# Nanobody substitutions against a STAS/SEC14 domain protein

The target is a STAS/SEC14 domain-containing protein from Oceanospirillum.

Target sequence: MIEYLDIGVEKAVAYRISGKISQGEMHDVLKTIAGRIDQFGEVYLYQEVESLGGVEFEAMLEKIKFLIRQGISDIHKVVVITDKQWLHRVVELEDKLLPHTKLCSFIMEEKDQAVSFLADDG

Starting nanobody, numbered sequentially along the chain: DVQLVESGGGVVQPGGSLRLSCVASGYTSSVDSYGWYRQAPGKEREKVAHIRKDGVTIYADSAKGRFTISRDESKNTVYLQMNSLRPEDTAAYYCRALSVEDVIFYWGQGTLVTVSS

A model of the two together, with the target as the first chain:
């Protein structure tokens, strides 16, 4: 399930993942990302990963990585908020592989820091 | 699918001007916006300008006041007018198209701009 969030950052697409992700939810997120790029010329991603079910999350990650590679600097900042340690490791590895995107992860206690990272207009 | 072909690059002295063109062909009705990007040697590709099909434009800070993005819908062509060129504008310039519905980016092959005395 994907729940959209308002984090007060206009360029951001913000959502929480809980359990299984449907194909329709995955498409809606990807289209929303593309819509922000169309609207603002760039986009930030804010992802809270609360719980996961099924394999669709990995498929969604691969589609987002593909968009990052195709969009070059258009997907400019990406944060992942999770208490799942394996996902922090994935983010660390992908940050090295995606030089056009500022990619960072935070624990659930650090949501305000994640928002500040996105809001920093560096 | 959409194909993009850039042209108009070349060598120019500082303070000079160039006009880049990007001709789009194929399924261009699916395109919602176009952009110009550049990549200097040893640097990451960066946005220069963005134009939506409703005519709204967005510029990088480095381009504001000097560069103008525009489009001619009848020719499926996007332009970048570059004025007051500086040596730091030296880069390969790339055209990009975005389809929101298809969630697809299309890239051109690029055109080289060199600004040197």
């Amino acid at each position: 399930m994907i729940e959209y969030l308002d984090i007060g950052v206009e360029k951001a697409v913000a959502y929480r993942i809980s359990g299984k992700i449907s194909q329709g939810e995955m498409h809606d997120v990807l289209k929303t990302i593309a819509g922000r790029i169309d609207q603002f010329g760039e986009v930030y991603l804010y992802q809270e990963v609360e719980s996961l079910g099924g394999v669709e999350f990995e498929a969604m990650l691969e589609k987002i990585k593909f968009l990052i590679r195709q969009g070059i600097s258009d997907i400019h900042k990406v944060v992942v908020i999770t208490d799942k340690q394996w996902l922090h490791r994935v983010v660390e590895l992908e940050d090295k592989l995606l030089p056009h995107t500022k990619l960072c992860s935070f624990i659930m206690e650090e949501k305000d820091q994640a928002v500040s990272f996105l809001a920093d207009d560096g | 699918d959409v194909q993009l072909v850039e042209s108009g690059g070349g060598v120019v002295q500082p303070g000079g001007s160039l006009r880049l063109s990007c001709v789009a062909s194929g399924y261009t009705s699916s395109v919602d916006s176009y952009g110009w990007y550049r990549q200097a040697p040893g640097k990451e590709r960066e946005k220069v300008a963005h134009i939506r099909k409703d005519g709204v434009t967005i510029y990088a800070d480095s381009a504001k006041g000097r560069f103008t993005i525009s489009r001619d819908e009848s020719k499926n062509t996007v332009y970048l007018q570059m004025n007051s060129l500086r040596p730091e504008d030296t880069a390969a310039y790339y055209c990009r198209a975005l389809s929101v519905e298809d969630v697809i980016f299309y890239w051109g092959q690029g055109t080289l701009v060199t600004v040197s005395s």

Every structure and binding effect described here is predicted by computation, not measured.

## CDR3 and CDR2 around target Asp74 and Asp38

The first mutant changes binder serine 33 to asparagine, isoleucine 58 to methionine and phenylalanine 105 to tyrosine. It ranks better than the start and becomes the running best. In CDR3, Tyr105 gives up target Ile37 but still lies against Leu67, Gln70 and Gly71, and its hydroxyl hydrogen-bonds to Asp74. In CDR1, Asn33 keeps serine's hydrogen bond to target Asp38 and also reaches that residue's backbone. In CDR2, Met58 only grazes target Phe40, and His50 loses contacts. The new hydrogen bonds may explain the gain, but no substitution can be credited alone.

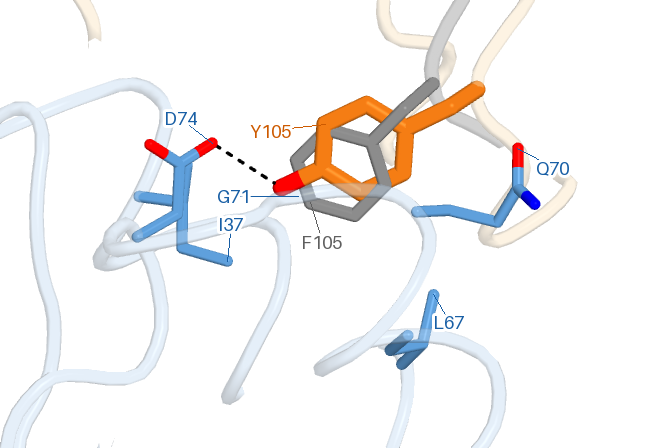
Phenylalanine 105 to tyrosine near target Leu67, Gln70 and Asp74, with the old side chain gray, the new one orange and target residues blue. Here and below, any dashes link polar atoms that lie close in one sampled model; a bond that most other predictions lack is treated as absent in the text.

Changing leucine 98 to tryptophan and tyrosine 105 to leucine, both in CDR3, is expected to reduce affinity greatly. Leu98 rests against target Ile37 and Asp38, whereas tryptophan leaves Asp38 and reaches Ala34, Leu67 and Asp74. Leu105 retains only target Gln70. The bulky indole apparently cannot compensate for what the original pair supplies.

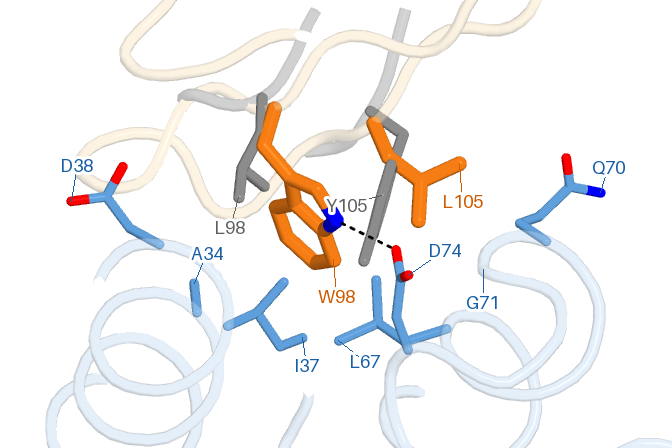
Leucine 98 to tryptophan and tyrosine 105 to leucine, with target Ile37, Leu67, Gln70 and Asp74.

With arginine 96 changed to glutamate and leucine 98 to isoleucine, the next mutant ranks far worse and has no reliable modelled pose. In the running best, CDR3's Arg96 forms a salt bridge with target Asp74. Glutamate would replace that attraction with repulsion, a plausible cause, although branching at position 98 could also disturb the fit against target Ile37.

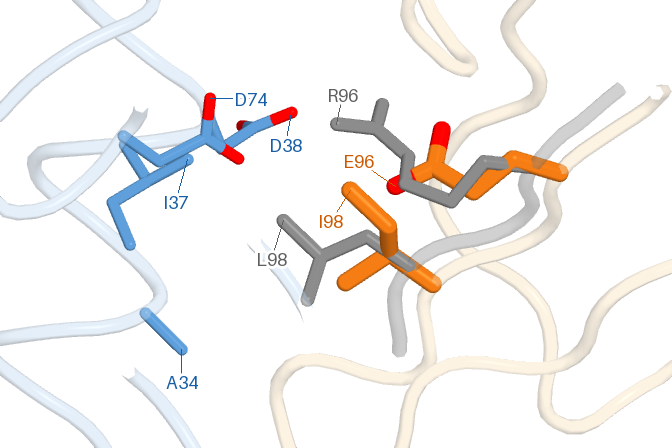
Arginine 96 to glutamate and leucine 98 to isoleucine, with target Ile37, Asp38 and Asp74.

Arginine 52 to lysine, in CDR2, together with tyrosine 105 to arginine comes out far behind in the prediction. Arg52 normally makes a salt bridge with target Asp38. Lysine preserves the charge, while arginine at 105 removes the aromatic ring lying on target Leu67. The complex cannot be placed with confidence, so the new contacts are unknown.

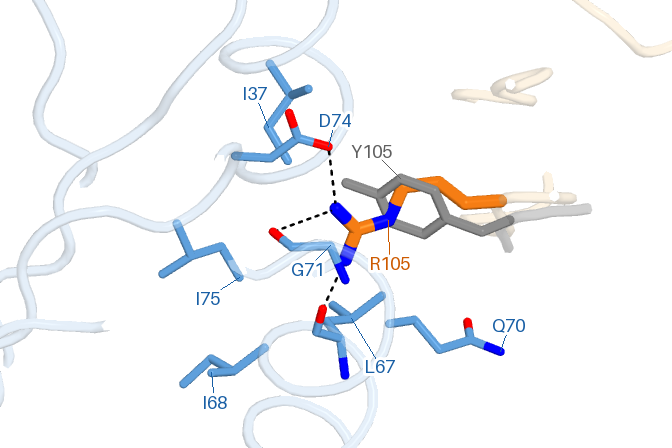
Tyrosine 105 to arginine, with target Leu67, Gln70, Gly71 and Asp74.

The pairing of arginine 52 to isoleucine with tyrosine 105 to histidine is computed to be strongly unfavorable, again without a dependable pose. Isoleucine cannot form a salt bridge with target Asp38. Histidine is aromatic, but is perhaps too short and polar to both cover target Leu67 and reach Asp74.

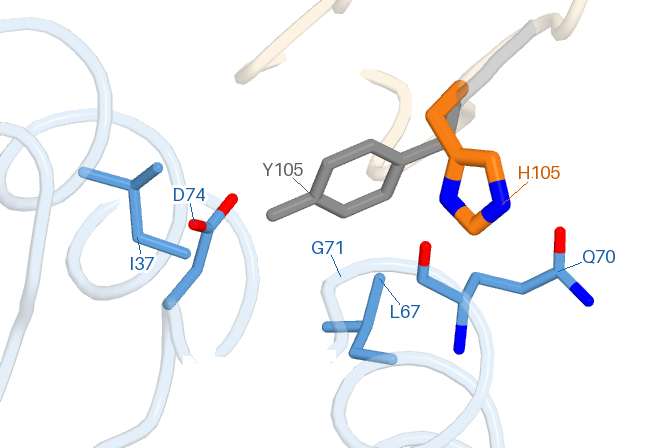
Tyrosine 105 to histidine, overlaid on the earlier design's pose, with target Leu67, Gln70 and Asp74.

Another CDR3 mutant, valine 100 to leucine with tyrosine 105 to asparagine, ranks much worse than the running best. Leu100 keeps valine's contacts with target Ala34 and Asp38 but loses Gly35. Asn105 hydrogen-bonds to target Gln70, yet leaves Leu67, Gly71 and Asp74. A small polar group seems a poor exchange for a broad ring, though the longer leucine may contribute.

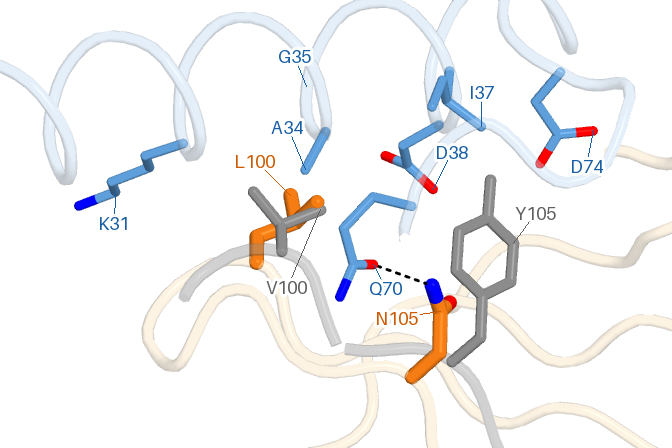
Valine 100 to leucine and tyrosine 105 to asparagine, with target Ala34, Gly35, Gln70 and Asp74.

Substituting arginine 52 to threonine and tyrosine 105 to lysine is expected to reduce affinity sharply, and the pose is unresolved. Threonine removes the charge facing target Asp38. Lysine could in principle pair with target Asp74, but offers no flat surface for Leu67 and Gly71. These two possible costs cannot be separated here.

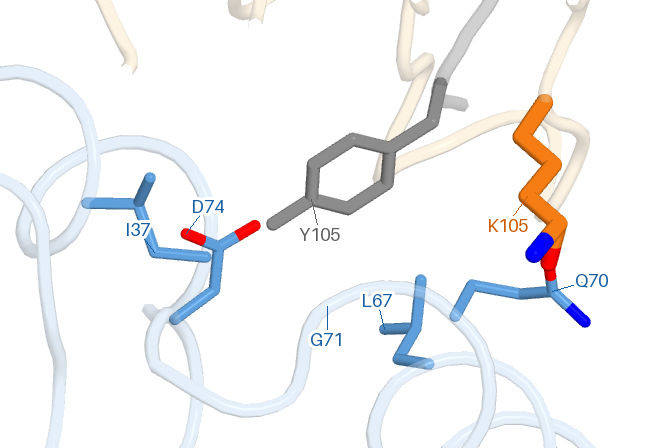
Tyrosine 105 to lysine, with target Leu67, Gly71 and Asp74.

## The CDR3 loop against the target helices

Valine 103 to proline with isoleucine 104 to threonine comes out ahead in the prediction, and both substitutions enter the running best. Pro103 keeps valine's contacts with target Leu30 and Leu67 while exchanging Lys31 for Ala34. Thr104 brushes target Phe66 and Leu67, where isoleucine has no lasting contact. Proline restricts the backbone and may hold the loop in a suitable shape, though threonine could share the credit.

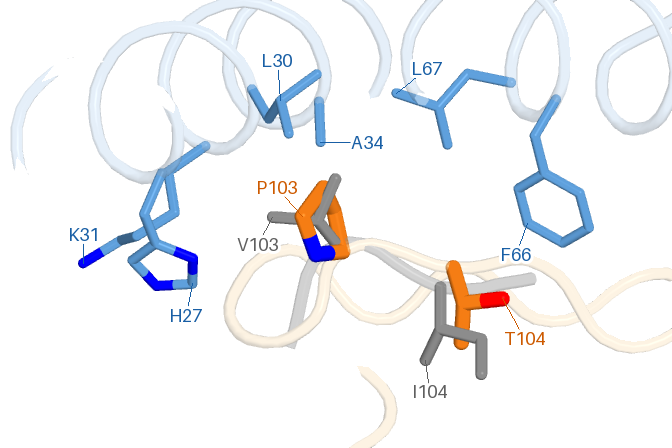
Valine 103 to proline and isoleucine 104 to threonine, with target Leu30, Ala34, Phe66 and Leu67.

The following mutant combines glutamate 101 to tyrosine, proline 103 to valine and tyrosine 105 to phenylalanine, and it ranks worse. Tyr101 retains a backbone hydrogen bond to target His27 but loses glutamate's salt bridge with Lys31. Val103 trades target Ala34 back for Lys31, and Phe105 regains Ile37 but cannot hydrogen-bond to Asp74. The lost polar interactions probably matter, as may the freer loop.

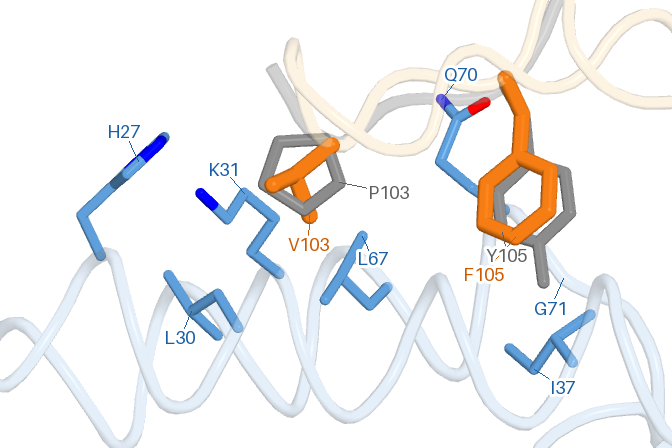
Proline 103 to valine and tyrosine 105 to phenylalanine, with target Leu30, Lys31, Ile37 and Leu67.

Aspartate 102 to tyrosine plus tyrosine 105 to glutamate is computed to be highly unfavorable, with no trustworthy placement of the binder. Asp102 has only marginal contact with target His27, so suspicion falls more on position 105. There, glutamate would remove the ring and bring negative charge toward target Asp74.

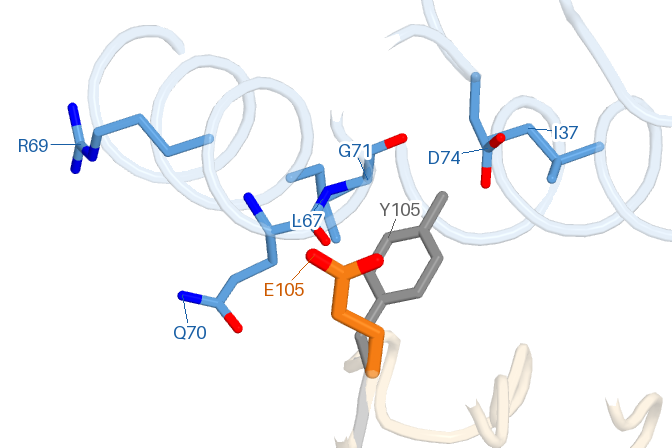
Tyrosine 105 to glutamate, overlaid on the earlier design's pose, with target Leu67, Gln70 and Asp74.

When leucine 98 goes to methionine and proline 103 to arginine, the mutant falls far behind in the prediction and its pose is uncertain. Arginine would put a long, charged chain where proline meets nonpolar target Leu30, Ala34 and Leu67, close to positive Lys31. Methionine is the milder change, but may fit target Ile37 less well.

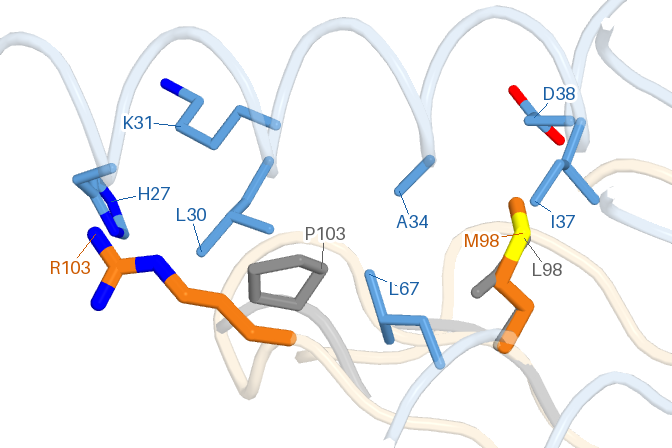
Leucine 98 to methionine and proline 103 to arginine, overlaid on the earlier design's pose, with target Leu30, Lys31 and Ile37.

## CDR1 and CDR2 beside target Asp38

Arginine 52 to tyrosine with aspartate 102 to asparagine ranks about the same, so the running best is unchanged. Tyr52 loses the salt bridge and only skims target Asp38 and Gly41, while Asn102 stays at the edge of His27. Elsewhere, binder Arg96 gains a hydrogen bond to the backbone of target Gly71, and binder Asp32 approaches the like-charged Asp38. The salt bridge at 52 thus appears dispensable, which suggests that position 105 contributes to the earlier losses involving both sites.

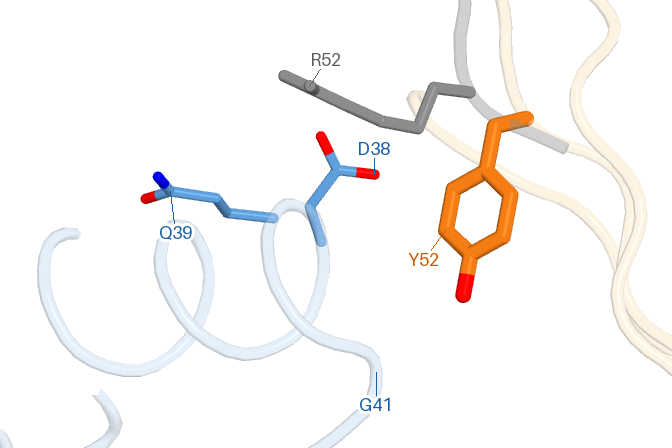
Arginine 52 to tyrosine, with target Asp38, Gln39 and Gly41.

Changing aspartate 32 to asparagine in CDR1 and histidine 50 to threonine in CDR2 is expected to enhance affinity, and this mutant becomes the running best. Asn32, like aspartate, just brushes target Asp38. Thr50 gives up histidine's faint contacts there and nearby, while framework Tyr37 gains packing against target Ile72. These modest shifts do not clearly explain the gain, though removing a negative charge near target Asp38 may help.

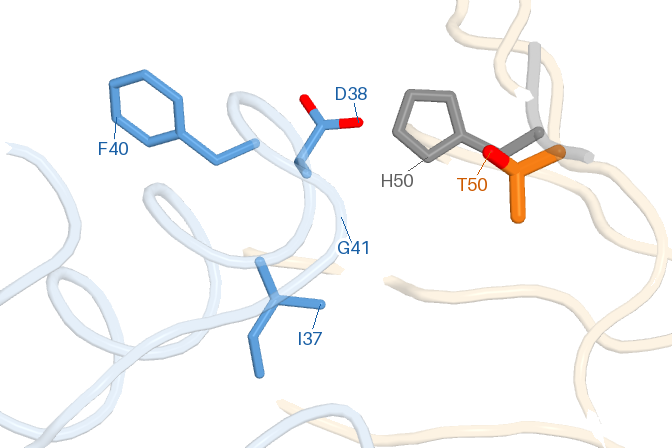
Histidine 50 to threonine, with target Ile37, Asp38, Phe40 and Gly41.

A mutant carrying arginine 52 to glutamine and tyrosine 105 to leucine ranks worse. Gln52 replaces the salt bridge with hydrogen bonding to the backbone of target Asp38 and Gln39. Leu105 still touches target Leu67 and Gln70 but loses Gly71 and Asp74. Since position 52 tolerates tyrosine, the loss at 105 is the likelier cause.

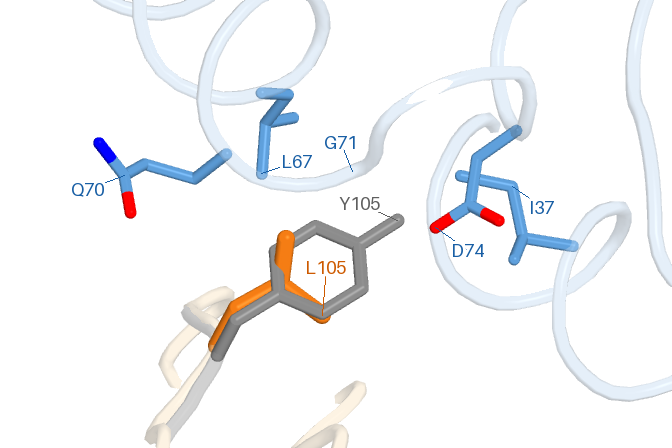
Tyrosine 105 to leucine, with target Leu67, Gln70, Gly71 and Asp74.

## The loops along target Leu30 to Asp38

Asparagine 32 to isoleucine with proline 103 to isoleucine is computed to be very unfavorable. Ile32 puts a nonpolar group against charged target Asp38. Ile103 leaves target Ala34 and Leu67 for Lys31 and a backbone hydrogen bond to Lys63. Binder Val100 also loses target Ala34 and Gly35, and binder Leu98 loses Asp38, suggesting that the larger residue at 103 unseats the loop.

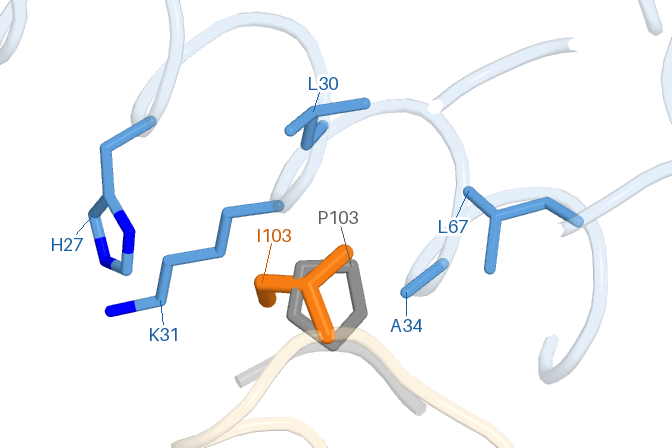
Proline 103 to isoleucine, with target Leu30, Lys31, Ala34 and Leu67.

Leucine 98 to glutamate with valine 100 to aspartate comes out far behind in the prediction, leaving no credible pose. The original side chains cover target Ala34, Gly35, Ile37 and Asp38. Carboxylates there would probably be costly to strip of water and would repel target Asp38.

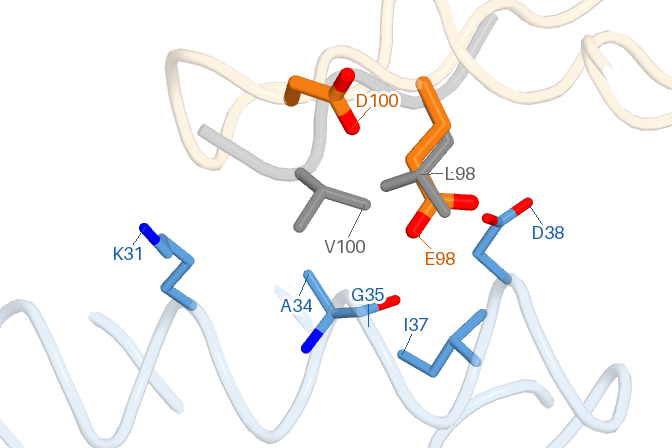
Leucine 98 to glutamate and valine 100 to aspartate, overlaid on the earlier design's pose, with target Ala34, Ile37 and Asp38.

## What the target wants from a binder

The best design overall carries Asn32, Asn33, Thr50, Met58, Pro103, Thr104 and Tyr105. It ranks far better than the start, and its interface is predicted with confidence.

Final sequence: DVQLVESGGGVVQPGGSLRLSCVASGYTSSVNNYGWYRQAPGKEREKVATIRKDGVTMYADSAKGRFTISRDESKNTVYLQMNSLRPEDTAAYYCRALSVEDPTYYWGQGTLVTVSS

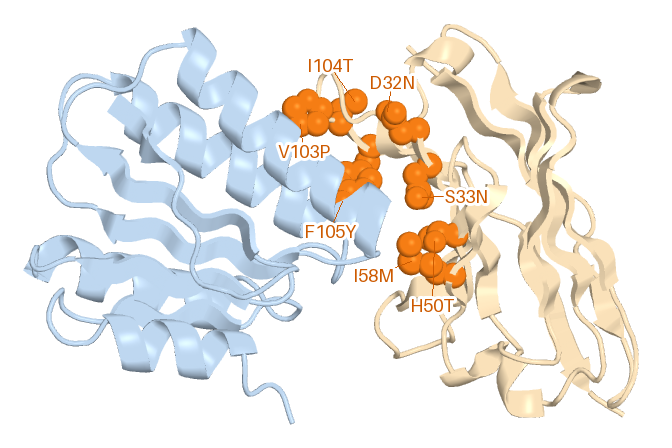
The whole final complex, with the target pale blue, the binder pale orange and side chains that differ from the start as orange spheres.

The predictions favor a CDR3 with compact nonpolar side chains against the target's helices: Leu98 on Ile37, Val100 on Ala34 and Gly35, and Pro103 on Leu30, Ala34 and Leu67. At binder position 105 they favor tyrosine, whose ring covers target Leu67, Gln70 and Gly71 while its hydroxyl reaches Asp74. Every mutant replacing Tyr105 or Leu98 ranks worse, although each also carries another substitution.

Around this core, the modelled interface relies on complementary polar groups. Binder Arg96, Lys47 and Tyr37 meet target Asp74, binder Glu101 pairs with target Lys31, and binder Asn33 and Arg52 meet target Asp38, though position 52 appears more tolerant. Framework Tyr37, Arg45 and Trp107 add packing against target Ile72.

The predictions argue against acidic side chains facing target Asp38 or Asp74, bulkier or charged residues at binder positions 98, 100 and 103, and giving up the ring and hydroxyl at 105.